The target is a bacterial (S)-ureidoglycine aminohydrolase cupin domain-containing protein.

Target sequence: MNPNRKGHPLSLLKSVDTNPSFSPNESKALPERVIAGDPAFKTWAQDAAKDDLVHTGVWEATPGETRSIKGETFEFCHILSGVVEITPDAGDTVTYRAGDSFVMKPGFTGVWKTIETVRKIYVTVG

Starting nanobody, numbered sequentially along the chain: DVQLVESGGGLVQPGGSLRLSCAASESNLSYHDMAWYRQGPGEQRELVAVIEAEYSISYADSVKGRFTISRDNAKNMVYLLMSNLRPEDTAVYYCNRGSGSPWGQGTQVTVSS

Backbone model:
Amino acid sequence: MNPNRKGHPLSLLKSVDTNPSFSPNESKALPERVIAGDPAFKTWAQDAAKDDLVHTGVWEATPGETRSIKGETFEFCHILSGVVEITPDAGDTVTYRAGDSFVMKPGFTGVWKTIETVRKIYVTVG
Amino acid sequence: DVQLVESGGGLVQPGGSLRLSCAASESNLSYHDMAWYRQGPGEQRELVAVIEAEYSISYADSVKGRFTISRDNAKNMVYLLMSNLRPEDTAVYYCNRGSGSPWGQGTQVTVSS
Repeated sequence: MNPNRKGHPLSLLKSVDTNPSFSPNESKALPERVIAGDPAFKTWAQDAAKDDLVHTGVWEATPGETRSIKGETFEFCHILSGVVEITPDAGDTVTYRAGDSFVMKPGFTGVWKTIETVRKIYVTVG
Repeated sequence: DVQLVESGGGLVQPGGSLRLSCAASESNLSYHDMAWYRQGPGEQRELVAVIEAEYSISYADSVKGRFTISRDNAKNMVYLLMSNLRPEDTAVYYCNRGSGSPWGQGTQVTVSS
């Protein structure tokens, strides 16, 4: 049943596809942010809310090491597969694997080191 | 290769404001790391502001608190809002992306009394 859609959202409940079949957007880090390797990124953007302030999707990175600088952005990550080491500038390295979750709060600076091709669900705010 | 087009520059007095725009002719910018650079007379091009794909924003120390990078996914645009401009901000401003593109023409910003 399709309710009358004029002026209303089509759905307020939306699944996140963790194994998407549609084509990702492919990208690289700015050269100034690469520390080691030649990591490549894939982004499957799936939702935007709150006037484009909240973004949800799936992201993948191949092995390599980049500067991670959150600035004003909050990010939640849930690791679906692979292995990543996160080293805050002000802290010790933490290893995250499938099933692990973490947040990077505004002001975070550190290193994102992909050890095995990592796939994550992300939610970014700001 | 994506052709990037910068606009919004001009002549402004110290303390003034300008908003620069970055558009792509044939590509979606929303999912790329994007950056603004500037090049003053006789200077090398320097990084000014970065907005990463899907997250995080950072600035050169010389512009923190005065410049704001943003994007509008619906319009496929990246912006640089420059406030409290100073004569040393005078430069040609360029945008570029993480996967790289040919440099555009840039947009001239001149801060002069």

Every structure and binding outcome here comes from prediction, not measurement.

The first candidate is D33→N + E54→L + Y55→K + S56→R. In the starting binder, D33 in CDR1 grazes target K28 and A29. In CDR2, E54 rests on target Y122 and hydrogen-bonds through its backbone to T124, Y55 brushes target T73 and T124, and S56 lies against target K70. The interface after these mutations is predicted to be less stable. No reliable pose emerges, so the cause is unresolved, and the starting sequence remains the working design.

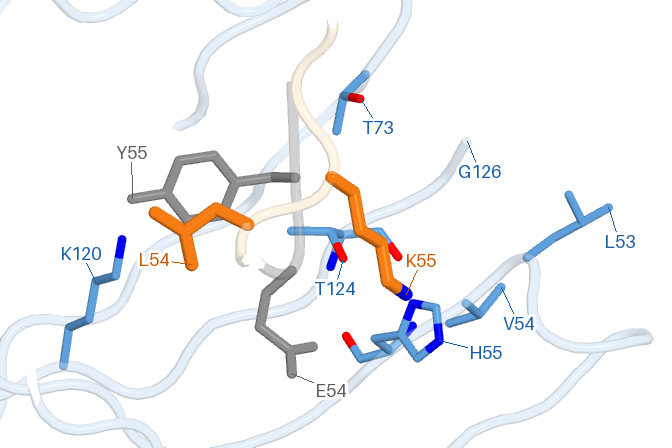
E54→L and Y55→K are overlaid on the earlier pose near target H55, T73 and T124, with old side chains gray, new ones orange and target residues blue. The close-ups each come from a single predicted structure, whose polar contacts are dashed; the description keeps to bonds found in a majority of the models.

G98→M replaces a CDR3 glycine in faint contact with target K28 through P31. Versus the working design, this candidate is predicted to be the weaker binder. Its placement is uncertain, but there may be little room for a long side chain beside this stretch of the target.

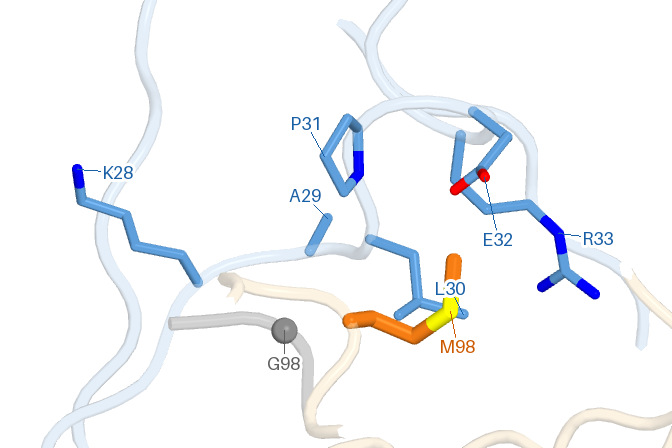
G98→M is overlaid on the earlier pose beside target K28 through R33.

E54→D + Y55→G shortens the acid lying on target Y122 and removes the ring near target T73 and T124. The bottom line is poorer predicted binding. The complex is not modelled with confidence; lost reach at binder position 54 and a more flexible CDR2 are both possible causes.

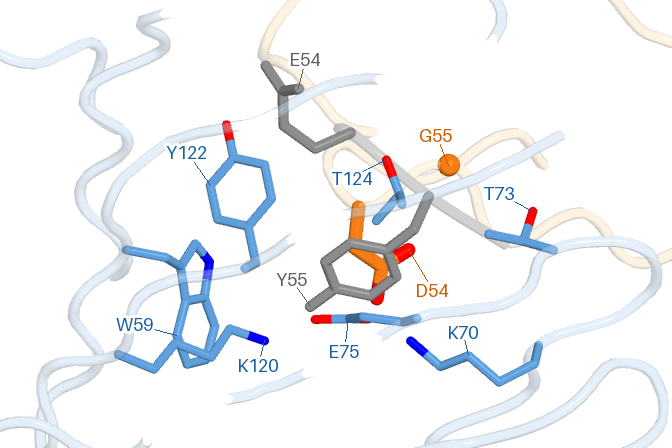
E54→D and Y55→G are overlaid on the earlier pose near target T73, Y122 and T124.

S56→D puts an acid in place of the serine against target K70. Given this mutation, the binder is expected to bind worse. No dependable pose supports a salt bridge with the lysine, and nearby target E75 may make the site unwelcoming to negative charge.

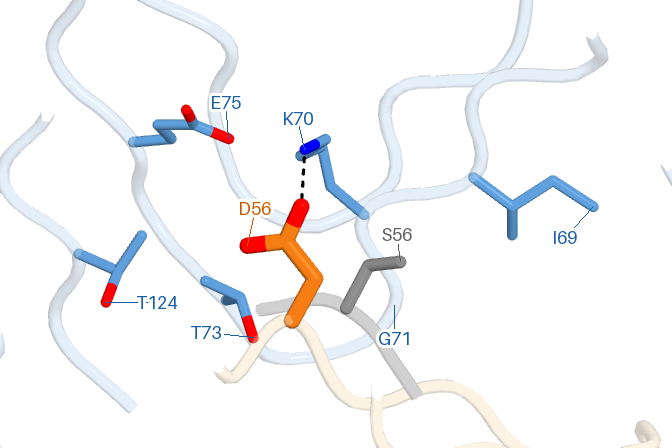
S56→D is shown with target K70, T73 and E75.

S56→V + R97→N changes the same serine along with a CDR3 arginine that grazes target L30. This candidate is predicted to bind far better and becomes the working design. V56 contacts both K70 and T73 of the target, while N97 only skims target L30 and P31. Elsewhere, binder H32 gains contact with target S27 and a hydrogen bond to the target E26 backbone, and binder E54 gains one to target W59. Valine plausibly suits the aliphatic stem of the lysine and the methyl of the threonine, although neither mutation is tested alone.

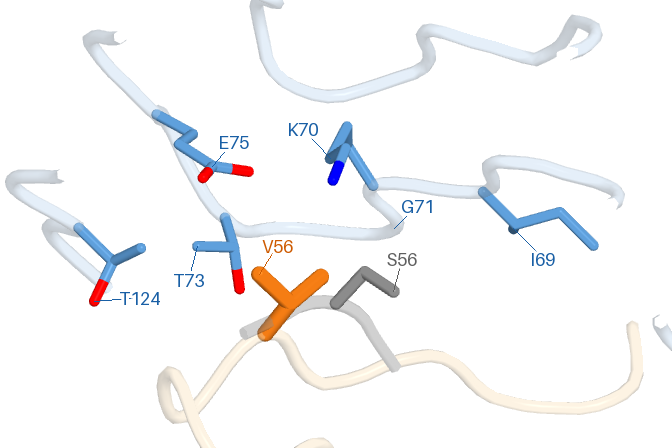
S56→V is shown with target I69, K70 and T73.

D33→N + Y55→K + V56→P + G98→S alters that valine, the tyrosine now resting on target H55, and two residues in light contact with target K28 through L30. The resulting interface is predicted to be far less stable. There is no trustworthy pose to explain this, though proline may strain the CDR2 backbone.

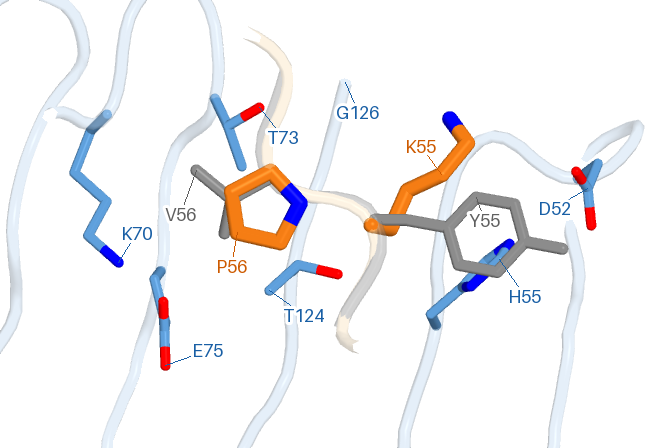
V56→P and Y55→K are shown with target H55, K70 and T73.

In V50→Y + A53→S + Y55→Q + G98→W, the outgoing valine contacts target L30 and R33, the alanine target T43 and the tyrosine target H55, while the glycine skirts target K28 through P31. Versus the working design, the candidate is predicted to be much the weaker binder. It cannot be placed reliably. Large rings at binder positions 50 and 98 could crowd target L30, but the four effects cannot be separated.

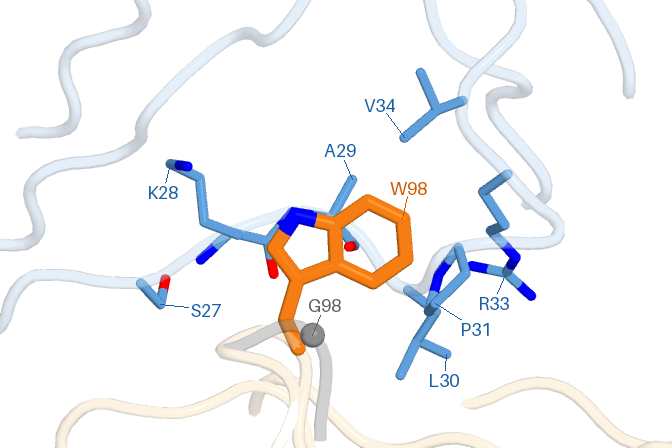
G98→W is overlaid on the earlier pose beside target S27 through P31.

S58→D replaces a CDR2 serine that hydrogen-bonds to target R33. On balance, predicted binding is essentially unaffected, and the mutation is not kept. D58 forms a salt bridge with that arginine and contacts target I69 and G71, but binder H32 loses its bond to the target E26 backbone. The gains and the loss may cancel.

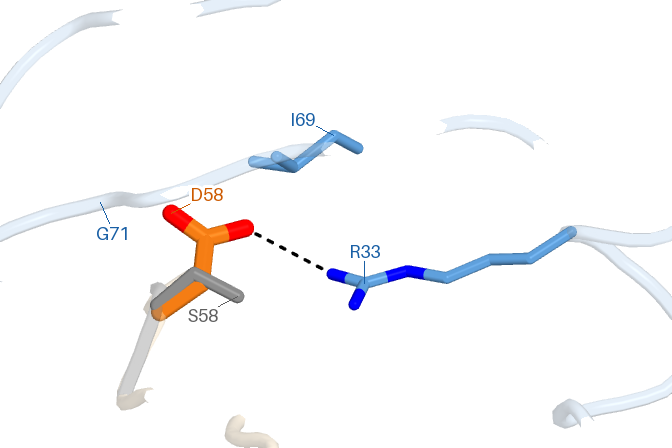
S58→D is shown with target R33, I69 and G71.

A53→Y + E54→M + I57→Q + S58→Y rewrites much of CDR2. A53 touches target T43, the I57 backbone bonds to target T73, and S58 bonds to target R33. E54 engages target W59, Y122 and T124 and pairs with target K120, while lying near the like charge of target E75. With these mutations, the binder is expected to bind far worse. No pose is convincing; added bulk and lost polar contacts may both contribute.

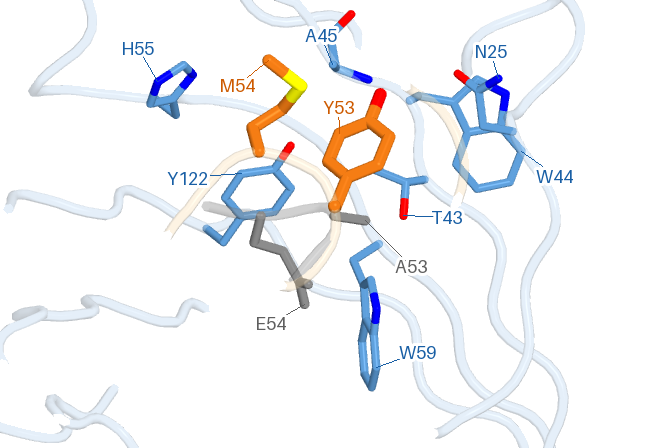
E54→M and A53→Y are overlaid on the earlier pose near target T43, W59 and Y122.

I57→K changes only the residue whose backbone bonds to target T73. The candidate binds better, by prediction, and is carried forward. K57 keeps that bond, adds a backbone-to-backbone hydrogen bond with target E72, and bonds to the backbone of target G126. Binder Y59 also settles against target E72. Because G126 ends the target chain as modelled, a long, positive side chain plausibly suits its terminal carboxylate.

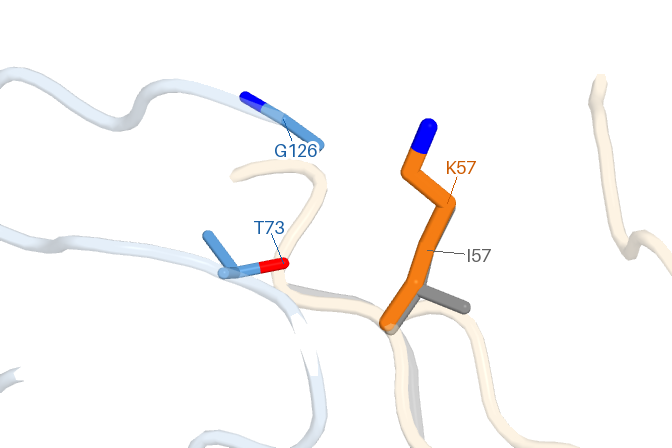
I57→K is shown with target T73 and G126.

D33→Y enlarges a CDR1 residue that only grazes target S27 through L30 and F41. The interface after this mutation is predicted to be less stable. Yet Y33 lies against target A29 and L30 and hydrogen-bonds to target R33. These contacts do not explain the decline, and they show that touching more of the target need not improve a design.

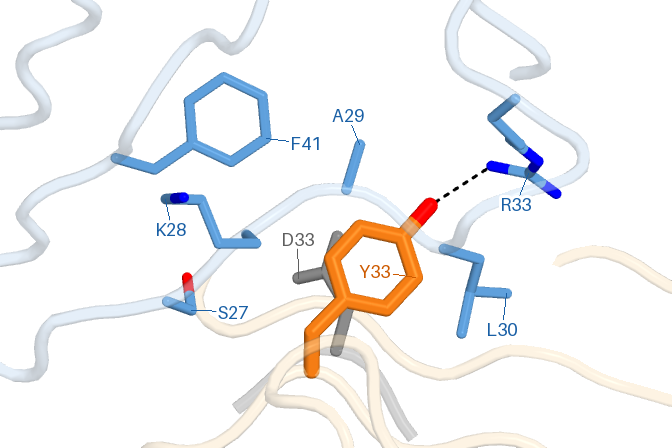
D33→Y is shown with target A29, L30 and R33.

Y59→R replaces the CDR2 ring lying on target E72. Versus the working design, this candidate is predicted to be a far weaker binder. Despite the complementary charge, it yields no reliable pose, which suggests that the flat aromatic surface matters more here than a possible ion pair.

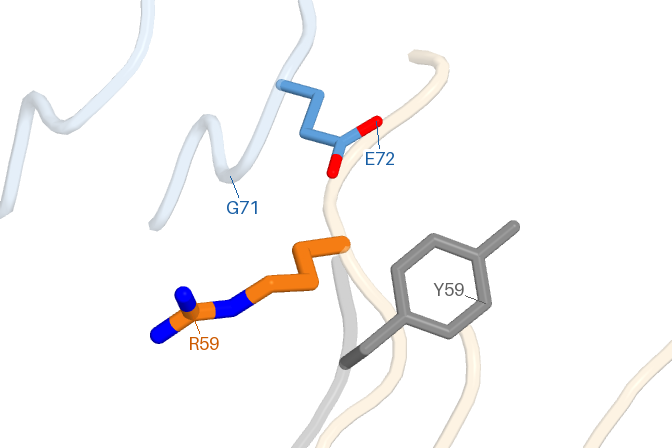
Y59→R is shown with target G71 and E72.

S30→G + E54→D + Y55→K + V56→P changes a CDR1 serine whose backbone bonds to target N25, plus the CDR2 segment covering target W59, Y122, H55, K70 and T73. The net result is much poorer predicted binding. G30 has no stable contact, and D54 retains only the backbone bond to target T124. K55 gains a salt bridge with target D52, and P56 still touches target K70 and T73. However, binder K57 loses its backbone bonds to target E72 and T73, and binder A53 leaves target T43. The new contacts apparently cannot offset a loosened CDR2.

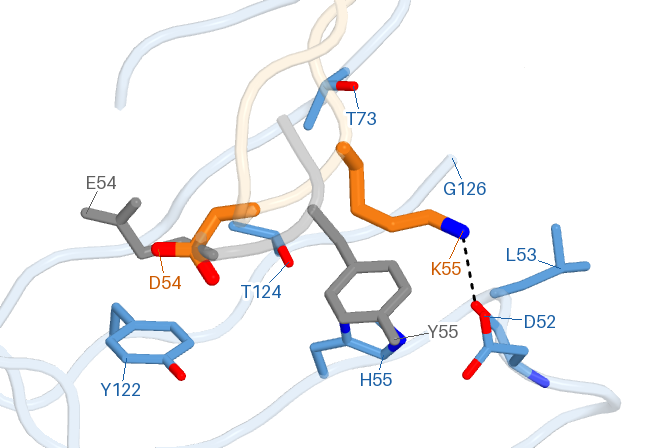
E54→D and Y55→K are shown with target D52, H55, Y122 and T124.

V50→N + E52→D + S58→G + S99→G alters three partners of target R33: V50, which also contacts target L30, the salt-bridging E52 and the hydrogen-bonding S58. S99 in CDR3 just reaches target K28. Given these mutations, the binder is expected to bind far worse. The bound arrangement is uncertain, but disruption of the group around target R33 is a reasonable explanation.

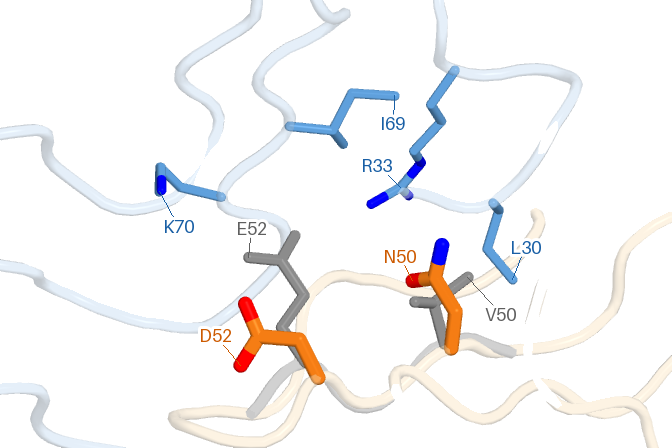
V50→N and E52→D are overlaid on the earlier pose near target L30 and R33.

A35→I + S58→K replaces a CDR1 alanine against target L30 and the serine bonded to target R33. The candidate binds far worse, by prediction. No credible pose is found. Lysine could repel the arginine and isoleucine could crowd the leucine, but neither effect is isolated.

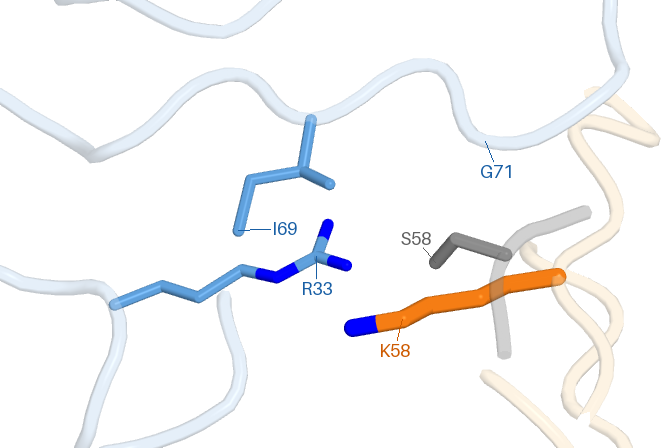
S58→K is shown with target R33, I69 and G71.

Y31→N + Y55→K removes a CDR1 ring on target N25 and A45 and the CDR2 ring on target H55. The interface afterwards is predicted to be less stable. N31 keeps only target N25, K55 still meets target H55, and binder H32 loses target S27. Reduced aromatic surface is a plausible cause.

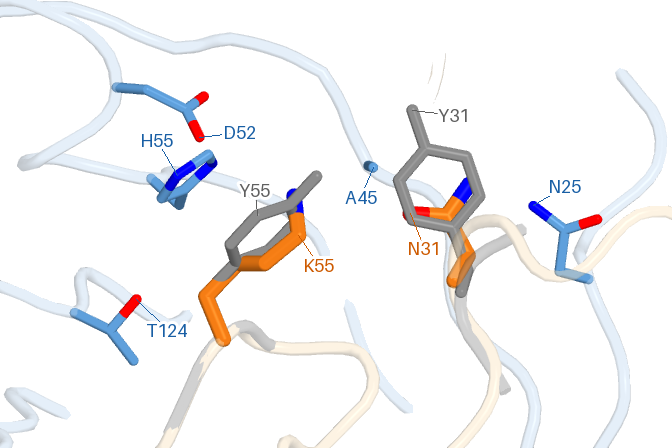
Y31→N and Y55→K are shown with target N25, A45 and H55.

S30→D + A53→L changes the serine bonded to target N25 and the alanine on target T43. Versus the working design, the candidate is predicted to be the weaker binder. L53 still touches the threonine, but D30 makes no lasting contact, and binder Y31 and H32 lose target A45 and S27, respectively. Either mutation may displace CDR1.

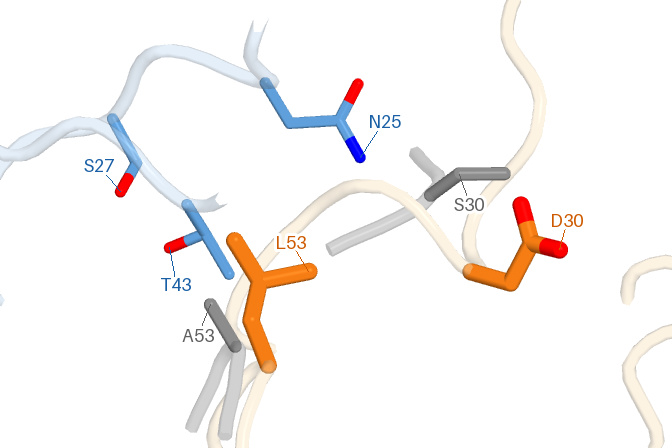
A53→L and S30→D are shown with target N25, S27 and T43.

S30→L + A35→V again replaces the serine at target N25, now with the alanine against target L30. The bottom line is poorer predicted binding. V35 keeps the alanine's contact, whereas the new binder leucine finds no steady partner. Loss of the backbone bond to target N25, also seen with glycine and aspartate, may contribute.

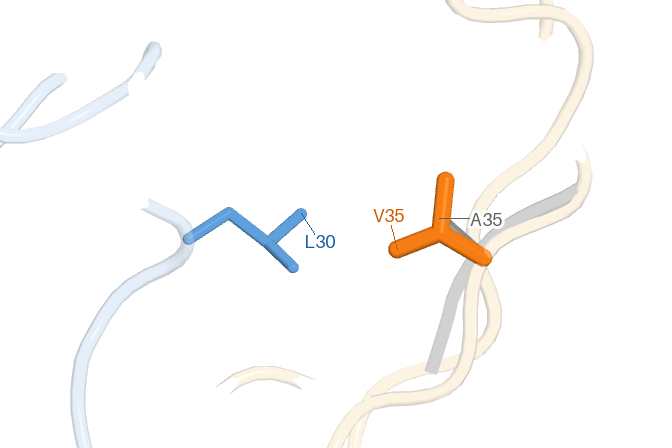
A35→V is shown with target L30.

H32→T + E54→V + S99→R + G100→D spans all three CDRs. H32 touches target S27, E54 lies on target W59 and Y122 near K120 and E75, S99 grazes target K28, and G100 has no stable contact. Given these mutations, the binder is expected to bind better, and all four are kept. T32 holds target S27. V54 contacts target W59, Y122 and T124 and preserves the backbone bond, giving up the glutamate's salt bridge and side-chain hydrogen bond but also its like-charge approach to target E75. R99 lies along target K28 and P31, despite the lysine's positive charge, and bonds to the target A29 backbone. D100 makes no steady contact, and binder A53 loses target T43. Relief of repulsion and a new CDR3 foothold may both help, though no single mutation can be credited.

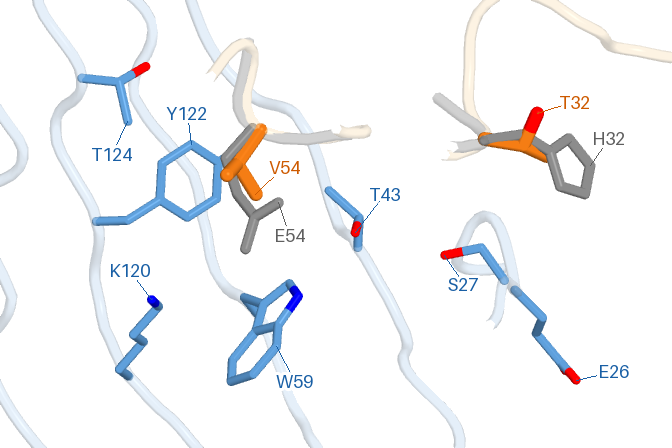
E54→V and H32→T are shown with target S27, W59, Y122 and T124.

This last candidate is the best overall. It carries H32→T + E54→V + S56→V + I57→K + R97→N + S99→R + G100→D, has a confidently modelled interface, and is predicted to bind far better than the starting nanobody.

Final sequence: DVQLVESGGGLVQPGGSLRLSCAASESNLSYTDMAWYRQGPGEQRELVAVIEAVYVKSYADSVKGRFTISRDNAKNMVYLLMSNLRPEDTAVYYCNNGRDSPWGQGTQVTVSS

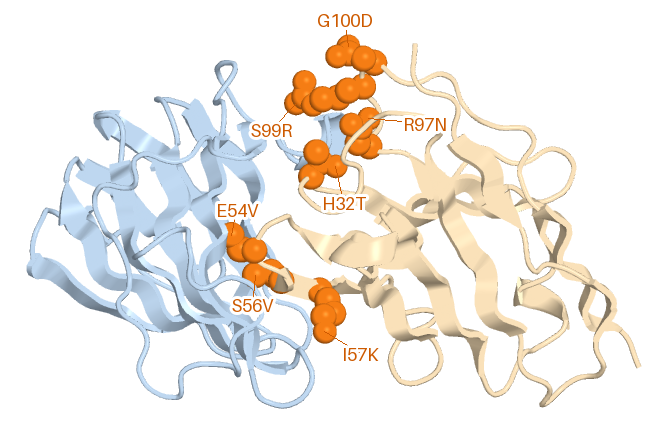
The final complex is shown with the target pale blue, the binder pale orange and side chains that differ from the start as orange spheres.

The predictions favor an interface carried mainly by CDR2. Compact nonpolar side chains fit at binder position 54, against target W59, Y122 and T124, and at 56, against target K70 and T73, although both valines arrive with other mutations. Lysine at 57, the only gain isolated by a single mutation, reaches target G126 while its backbone bonds to target E72 and T73. Tyrosines at 55 and 59 cover target H55 and E72. Target R33 is held by nonpolar V50, acidic E52 and a small hydrogen-bonding residue at 58, where serine and aspartate perform about equally.

Around this core, the predictions favor binder S30 and Y31 at target N25, a small residue at 35 against target L30, and T32 at target S27. Framework Y37 and L47 meet target E32 and L30, and a long arginine at binder position 99 reaches the target K28 loop. They disfavor aspartate at binder position 56, arginine at 59, tyrosine at 33 and methionine at 98. Combinations that replace binder S30 or Y55, shorten E54 to aspartate or put proline at 56 also fare poorly. A new salt bridge or extra contact is not enough in these models, particularly when existing backbone hydrogen bonds are lost.